# Minibinder variants against a Caudoviricetes nuclease

The target is a nuclease from an unclassified member of the Caudoviricetes, and the sequence shown may be one domain of it.

Target sequence: MAPDRDRESNLWGWLRDALPKLTMAKKHVQRIEDSTKSGTPDVEGMIEGGLPFWIELKVAYEQVRSPVVRIKTTDKQVYFALKRTQVGGLSWYLIRVGKHPNRFHFLIHGSQAEHLLDKPVSLDWLHDRSACDPQASAVDILLTAARMKSRM

Starting binder, the first reference: MLTAEEAVELLLKELRKAGEKATIKRKKVRVFGELSLKVSLSVKSEKVAREAVEKIKKYPEAGVLSLYVPPRSKDGTYRVVVKEL

In silico complex, binder last:
């Protein structure tokens, strides 16, 4: 079986494949290859007209006996998110939950990162704190992460 | 700028025009680390809910809000969700 990183690379692929659909905006969005060593998020980018952003990619599954999700994050990932937010930067967790056809996406601001450290969260918690529709397209997620929808 | 409460008023007008009497729930949630308003308007018709959201999304000022319709609730209803970002 492929490791969990390969499934996070599928989530990156989904975002990457949406970039050409931003035909009316210049953009620079890339995956950071060394992110696992430093707590640096998987994705950094900027879309013309928006703010620079970082996105940590997570793939998770609902527990069998309850509507909770365990999201694997590290102290370094949480520290990055909190410190970047403290200085006015945009840091996000993009969390994919479920399997086809019932996949949902939650875009969680970095200020909430401490709640994700080594403990499960409920689906209601994700719904309440997500900045996006759980069925949002990859394009909508990128625009939301860049705060462009609030600028348009 | 369109506030969450202004968006709710516009949504309620659209829902009433389509014959829906929404049940309203308000709560405070954390999206950016501070408490912000989330309003849910529960209705019976998915089509009506989605059309109302699409109409309000056409306002340029609506971009400061999160507006969407989650999947059908367990009780068979649909919610129009408005969150301040």
């Amino acid at each position: 079986m492929a490791p969990d990183r390969d499934r996070e690379s599928n989530l990156w692929g989904w975002l990457r494949d949406a970039l050409p659909k931003l035909t009316m905006a210049k953009k620079h969005v890339q995956r950071i290859e060394d992110s696992t060593k430093s707590g640096t998020p998987d994705v950094e980018g900027m879309i013309e007209g928006g703010l620079p952003f970082w996105i940590e990619l997570k793939v998770a599954y609902e527990q069998v006996r309850s509507p909770v999700v365990r999201i694997k994050t590290t102290d370094k990932q949480v520290y990055f998110a909190l410190k970047r937010t403290q200085v006015g930067g945009l840091s996000w967790y993009l969390i994919r939950v479920g399997k086809h056809p019932n996949r949902f996406h939650f875009l969680i601001h970095g200020s909430q990162a401490e709640h994700l450290l080594d403990k499960p969260v409920s689906l209601d918690w994700l719904h309440d704190r997500s900045a996006c529709d759980p069925q949002a397209s990859a394009v909508d997620i990128l625009l939301t992460a860049a705060r462009m929808k609030s600028r348009m | 700028m369109l506030t969450a409460e202004e968006a709710v008023e516009l949504l309620l007008k659209e829902l009433r025009k389509a014959g829906e009497k929404a049940t309203i729930k308000r709560k405070k949630v954390r999206v950016f680390g501070e408490l912000s308003l989330k309003v849910s308007l529960s209705v019976k018709s998915e089509k009506v809910a989605r059309e109302a959201v699409e109409k309000i999304k056409k306002y340029p000022e609506a971009g400061v809000l999160s507006l969407y319709v989650p999947p059908r609730s367990k009780d068979g209803t649909y919610r129009v969700v408005v969150k301040e970002l």

All structures and effects described here were computed from models of the complex and its interface; none was measured in an experiment.

## p.Lys38Tyr + p.Pro71Phe

Problem: Two mutations are made together in the starting binder. Lys38, on strand 2, forms a salt bridge with the target's Asp128. Pro71, on strand 3, packs against the target's Phe104 and Gln135. Summarise the predicted binding consequence of the p.Lys38Tyr + p.Pro71Phe variant for the target.

Solution: Strongly reduced binding is predicted, and the reference stays as it was. The model finds no trustworthy placement for the variant, so no new contacts can be read for Tyr38 or Phe71. Tyrosine carries no positive charge to pair with Asp128, which probably contributes, but this variant alone cannot divide the loss between the two mutations.

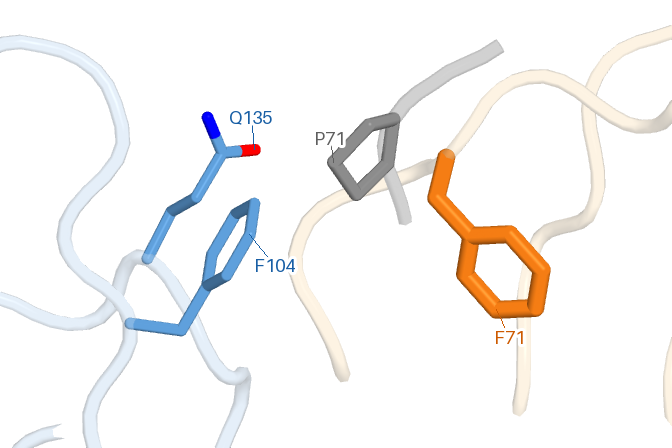
Close-up of p.Pro71Phe laid onto the earlier design's pose, with the old side chain in gray, the new one in orange and the target's Phe104 and Gln135 in blue. Each close-up shows one of several predicted models, with close polar atoms joined by dashes; a bond that most other predictions lack is treated as absent in the text.

## p.Tyr68Asn

Problem: Tyr68 sits on strand 3 of the binder, where its ring packs against the target's Asp133 and Pro134. The mutation puts a smaller, polar side chain there. Is predicted binding gained or reduced with p.Tyr68Asn?

Solution: Reduced, and by a wide margin. The reference is kept. The predicted complex is too uncertain to show what Asn68 would touch. A likely reason is that asparagine has no aromatic ring and offers much less surface to cover Pro134.

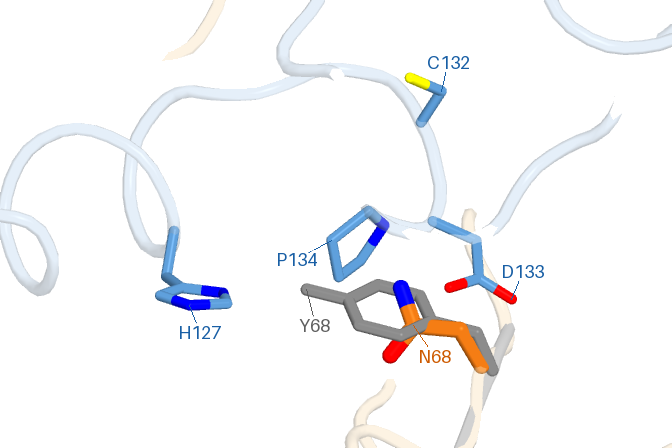
Close-up of p.Tyr68Asn laid onto the earlier design's pose, with the target's His127, Cys132, Asp133 and Pro134.

## p.Lys83Glu

Problem: Lys83, on strand 4 of the binder, uses its side chain to hydrogen-bond to the target's backbone at His127 and Ser130. The mutation replaces a positive charge with a negative one. Could p.Lys83Glu cost the binder some of its predicted grip on the target?

Solution: Yes, the grip is expected to loosen greatly, and the reference does not change. No dependable arrangement emerges for Glu83, so its contacts remain unknown. The reversed charge is a plausible cause, since the target's acidic Asp128 lies in the same stretch as His127 and Ser130.

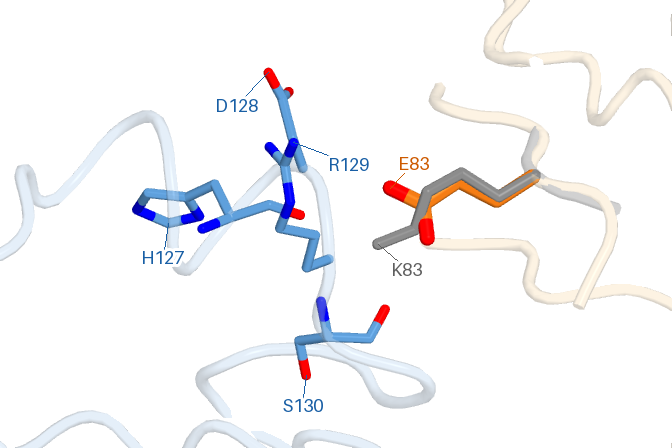
Close-up of p.Lys83Glu laid onto the earlier design's pose, with the target's His127, Asp128, Arg129 and Ser130.

## p.Pro70Glu

Problem: Pro70 is on strand 3 of the binder, between the contact residues Tyr68 and Pro71, but has no steady contact with the target itself. The mutation introduces a longer, negatively charged side chain. Does the p.Pro70Glu variant weaken or strengthen the modelled association of the binder with the target?

Solution: It strengthens it, by a clear margin, and the variant becomes the new reference. Glu70 makes only a faint contact with the target's His127, while the binder's Leu85 no longer packs on the target's Ala131. These changes do not really explain the predicted gain.

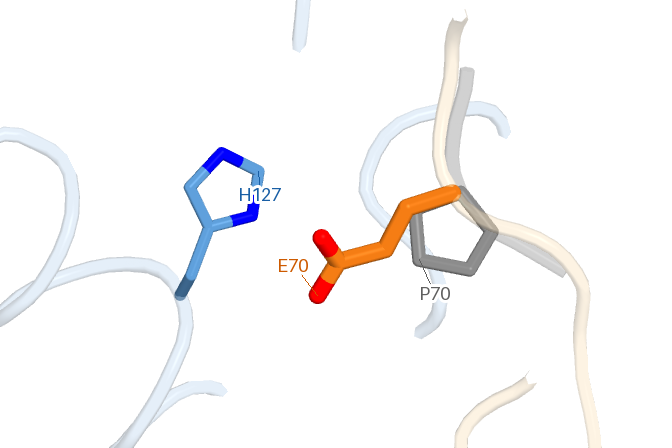
Close-up of p.Pro70Glu, with the target's His127.

## p.Leu85Val

Problem: Leu85 is the last residue of the binder, in a loop. In the current reference, which carries Glu70, it has no steady contact with the target. The mutation shortens the side chain but keeps it nonpolar. After p.Leu85Val, is the binder predicted to bind the target more or less avidly?

Solution: Apparently neither; predicted binding looks about the same, and the mutation is not carried forward. Val85 lightly touches the target's Ala131 and Arg147, while the binder's Pro71 loses its packing on Gln135. Small changes at both places may simply offset each other.

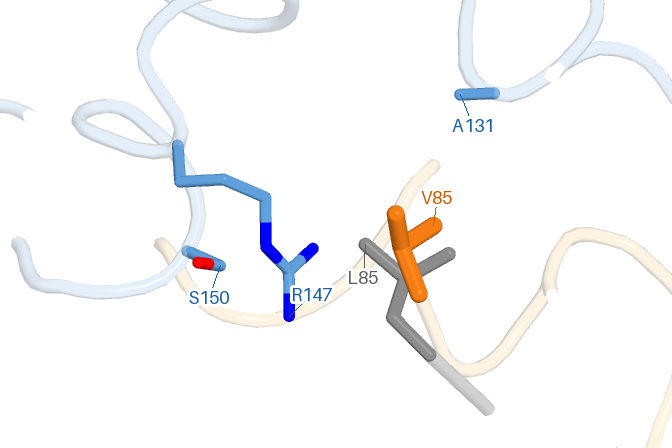
Close-up of p.Leu85Val, with the target's Ala131, Arg147 and Ser150.

## p.Phe32Asn

Problem: Phe32 lies in a binder loop and packs against the target's Trp92, His109 and Arg147. Its backbone also hydrogen-bonds to His109. The mutation exchanges a large aromatic side chain for a small polar one. Does p.Phe32Asn strengthen the predicted binding of the binder to the target?

Solution: No, binding is predicted to become far weaker, and the reference remains in place. The modelling gives no reliable position for Asn32. The probable cause is the loss of a large nonpolar surface that covered Trp92 and its neighbours.

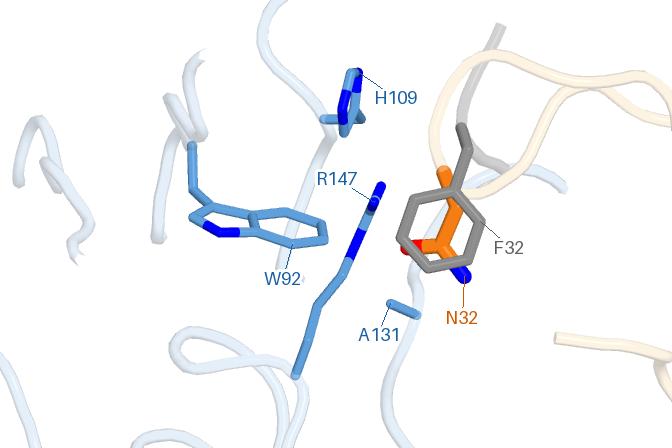
Close-up of p.Phe32Asn, with the target's Trp92, His109, Ala131 and Arg147.

## p.Phe32Met

Problem: The same phenylalanine, with the same contacts to the target's Trp92, His109 and Arg147, is now replaced by methionine, which is nonpolar and flexible but not aromatic. Summarise the predicted binding consequence of the p.Phe32Met variant for the target.

Solution: Enhanced binding is predicted, by a clear margin, and Met32 enters the reference. Met32 still packs on all three target residues, though the backbone hydrogen bond to His109 is no longer seen. Elsewhere in the binder, Val31 now packs on the target's Arg129, Leu85 packs on Ala131, and the backbone of Gly33 hydrogen-bonds to Ser111. Methionine's flexible, nonpolar side chain probably suits this surface while letting the loop settle closer.

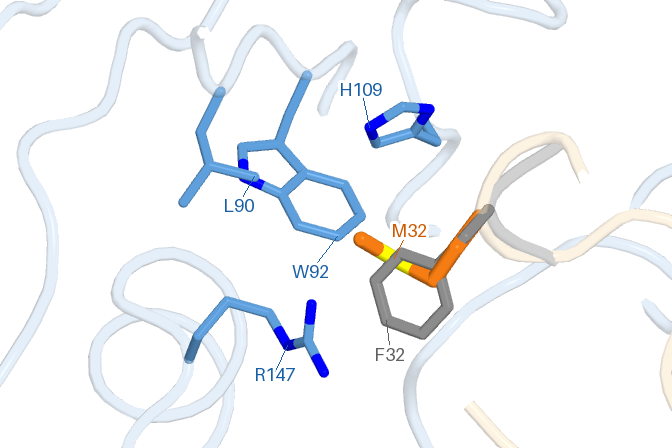
Close-up of p.Phe32Met, with the target's Leu90, Trp92, His109 and Arg147.

## p.Met32Lys

Problem: Met32 now packs on the target's Trp92, His109 and Arg147. Lysine is also long and flexible, but ends in a positive charge. Is predicted binding gained or reduced with p.Met32Lys?

Solution: Reduced, and severely, so Met32 stays in the reference. The predicted pose is too unsure to assign contacts to Lys32. Length and flexibility are evidently not enough here; a positive charge near the target's Arg147 is likely to be unwelcome.

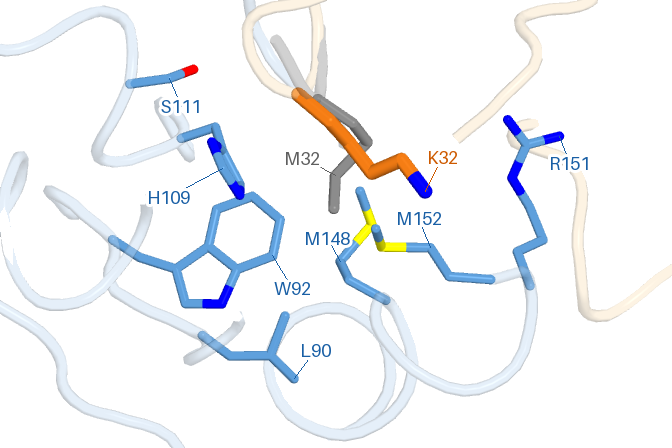
Close-up of p.Met32Lys, with the target's Leu90, Trp92, His109, Ser111, Met148, Arg151 and Met152.

## p.Arg30Thr

Problem: Arg30, on strand 1 of the binder, makes only slight contact with the target's Gln112 and Arg129. The mutation gives a shorter, uncharged side chain. Could p.Arg30Thr cost the binder some of its predicted grip on the target?

Solution: Yes, the grip is expected to loosen, plainly though not drastically, and Arg30 is kept. Thr30 does pack on the target's Gln112, yet the backbone hydrogen bond from the binder's Gly33 to Ser111 disappears. That loss nearby may outweigh the local gain.

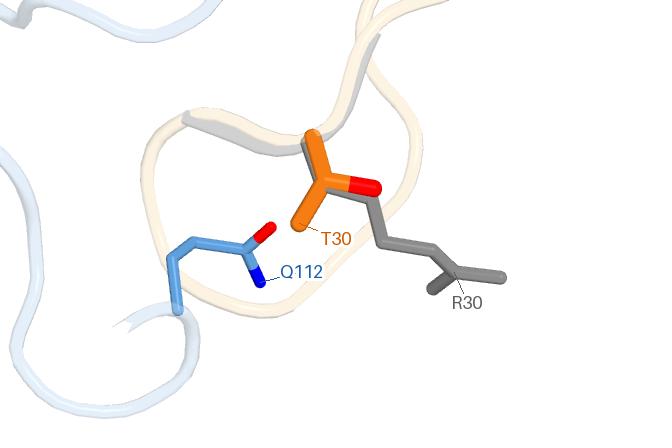
Close-up of p.Arg30Thr, with the target's Gln112.

## p.Lys38Tyr

Problem: One mutation from the first variant is now made alone, in the current reference. Lys38 still forms its salt bridge with the target's Asp128. Does the p.Lys38Tyr variant weaken or strengthen the modelled association of the binder with the target?

Solution: It weakens it, by a large margin, and the reference is unchanged. Again no pose can be trusted, so Tyr38 has no contacts to report. The missing positive charge opposite Asp128 is the likely reason. This mutation is damaging in the model without any change at Pro71, whose own part in the first variant remains unknown.

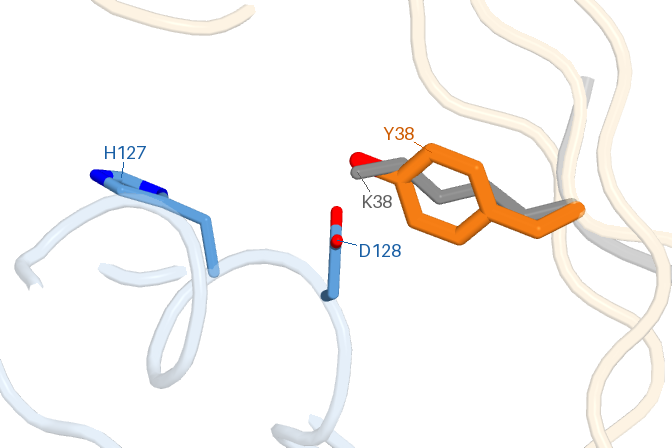
Close-up of p.Lys38Tyr laid onto the earlier design's pose, with the target's His127 and Asp128.

## p.Lys27Val

Problem: Lys27, on strand 1 of the binder, both packs on the target's Asp128 and forms a salt bridge with it. Valine is shorter, nonpolar and uncharged. After p.Lys27Val, is the binder predicted to bind the target more or less avidly?

Solution: Much less avidly, it seems, and Lys27 stays. The model cannot place the variant with confidence. As at position 38, removing a positive charge that faces Asp128 probably accounts for much of the loss.

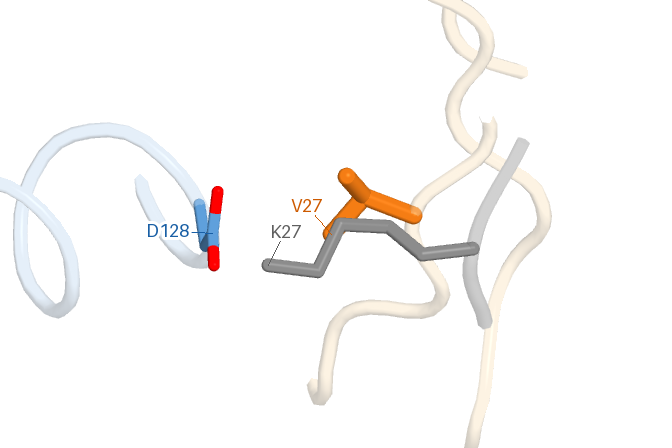
Close-up of p.Lys27Val laid onto the earlier design's pose, with the target's Asp128.

## p.Ser66Val

Problem: Ser66, on strand 3 of the binder, lightly touches the target's Ala131, Cys132 and Asp133. The mutation makes this small polar residue nonpolar and somewhat larger. Does p.Ser66Val strengthen the predicted binding of the binder to the target?

Solution: No, binding is predicted to become far weaker, and the reference keeps Ser66. The binder shifts on the target, and Val66 packs on Leu143 instead. Three other binder contacts vanish: Lys27 on Asp128, Val31 on Arg129 and Met32 on Arg147. Their loss fits the outcome, but the contacts do not show why valine should bring about the shift.

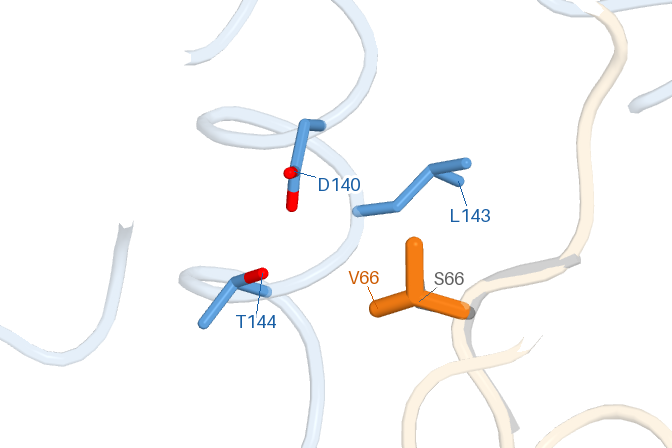
Close-up of p.Ser66Val, the old binder laid onto the new pose, with the target's Asp140, Leu143 and Thr144.

## p.Val31Tyr

Problem: Val31, in the loop beside Met32 of the binder, packs on the target's Arg129 and Ala131. The mutation brings in a much larger aromatic side chain with a polar hydroxyl group. Summarise the predicted binding consequence of the p.Val31Tyr variant for the target.

Solution: Strongly reduced binding is predicted, and Val31 is retained. No firm set of contacts can be given for Tyr31, because its modelled position is unreliable. Tyrosine may simply be too bulky for a place that valine fills.

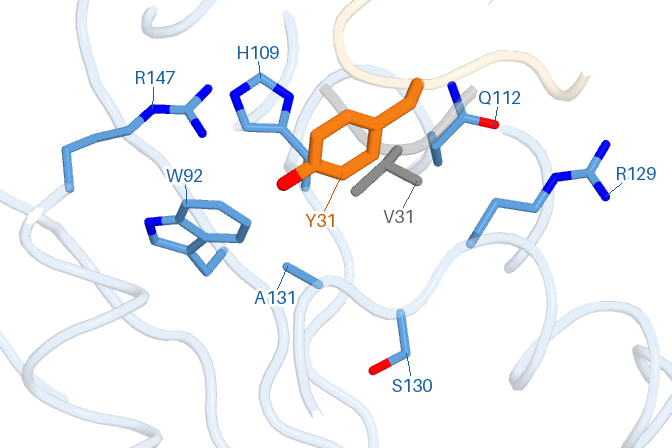
Close-up of p.Val31Tyr, with the target's Trp92, His109, Gln112, Arg129, Ser130, Ala131 and Arg147.

## p.Ser73Pro

Problem: Ser73 is in a binder loop just after strand 3 and has no steady contact with the target. The mutation replaces a small polar residue with a rigid, nonpolar one. Is predicted binding gained or reduced with p.Ser73Pro?

Solution: Gained, by a clear margin, and Pro73 joins the reference. It only grazes the target's Asn102 and Phe104. More changes appear at other binder residues: Arg50 hydrogen-bonds to Gln135, Glu70 packs on His127, and Arg72 forms a salt bridge with Asp124. Proline's rigidity may help hold the loop and its neighbours in a favourable position.

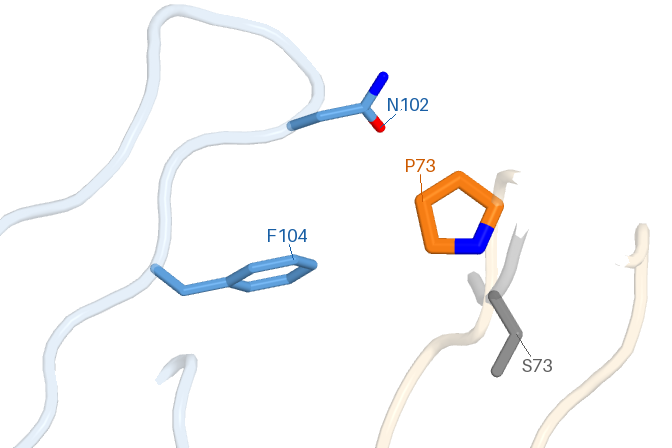
Close-up of p.Ser73Pro, the old binder laid onto the new pose, with the target's Asn102 and Phe104.

## p.Val48Ala

Problem: Val48 is on helix 2 of the binder and has no steady contact with the target. The mutation trims a nonpolar side chain to a smaller one. Could p.Val48Ala cost the binder some of its predicted grip on the target?

Solution: No, the grip is expected to stay about as before, and the mutation is not adopted. Ala48 makes no steady contact either, which agrees with the small effect.

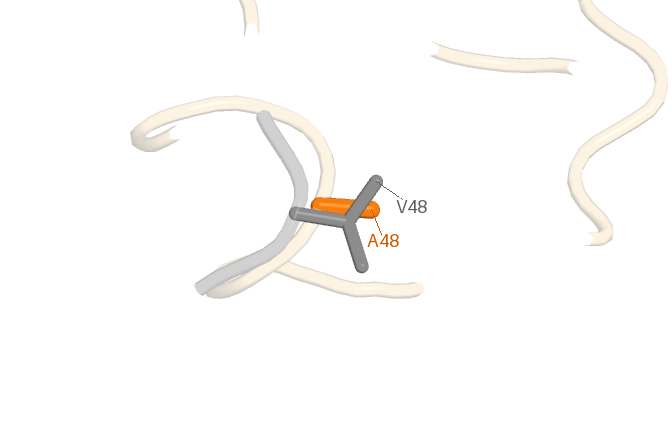
Close-up of p.Val48Ala, where no target residue is close enough to be drawn.

## p.Glu54Lys + p.Ser66Leu

Problem: Two mutations are again made together. Glu54, on helix 2 of the binder, and Ser66, on strand 3, both lack steady contacts with the target in the current reference. One mutation reverses a charge, and the other introduces a larger nonpolar side chain. Does the p.Glu54Lys + p.Ser66Leu variant weaken or strengthen the modelled association of the binder with the target?

Solution: It strengthens it, clearly, and both mutations are carried forward. Leu66 packs on the target's Ala131 and Cys132, whereas Lys54 still touches nothing steadily. Leucine's added nonpolar surface is a plausible source of the gain, but neither mutation was tested alone, so the credit stays undivided.

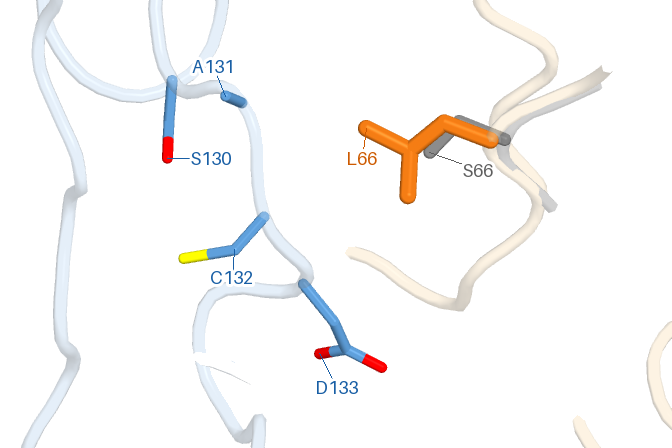
Close-up of p.Ser66Leu, with the target's Ser130, Ala131, Cys132 and Asp133.

## The overall best design

This last variant is the best of the series, predicted to bind far better than the starting binder. It combines p.Phe32Met, p.Glu54Lys, p.Ser66Leu, p.Pro70Glu and p.Ser73Pro.

Final binder sequence: MLTAEEAVELLLKELRKAGEKATIKRKKVRVMGELSLKVSLSVKSEKVAREAVKKIKKYPEAGVLLLYVEPRPKDGTYRVVVKEL

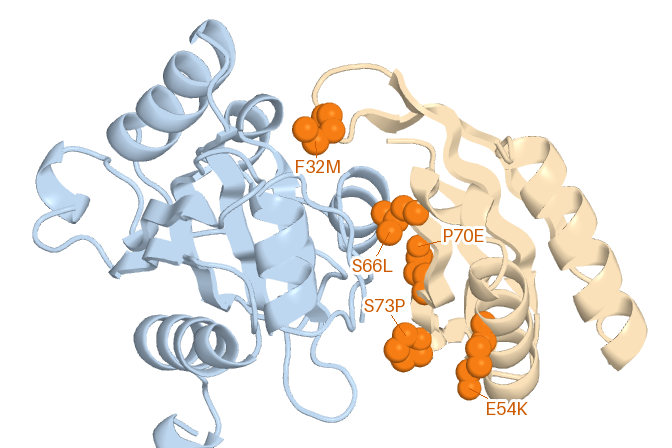
The whole final complex, with the target in pale blue, the binder in pale orange and the side chains that differ from the start as orange spheres.

## What does this target want from a binder?

The predictions favor positive charge around the target's Asp128. Lys27 and Lys38 pair with it, and Lys83 reaches the nearby backbone. The uncharged replacements tried at 27 and 38, and the acidic one at 83, are all predicted to be very harmful.

Position 32 needs a sizeable nonpolar side chain against the target's Trp92, His109 and Arg147. Methionine is preferred to phenylalanine, while asparagine and lysine fail in the model. Next to it, valine suits position 31 and tyrosine does not. Arg30 is also worth keeping over threonine.

On strand 3, Tyr68 is favored over asparagine against Asp133 and Pro134. Position 66 is sensitive: valine is predicted to be poor, while leucine appears in a better design, though only together with Lys54. Glu70 and Pro73 are each favored, even though their direct contacts are modest when first introduced. Glu70 also ends up near the target's acidic Asp124, so its benefit is not fully explained. Pro71 packs on Phe104 and Gln135, but its replacement was never tested alone.

The main things to avoid, then, are losing positive charge opposite Asp128, placing polar or charged groups at position 32, and forcing bulk into position 31.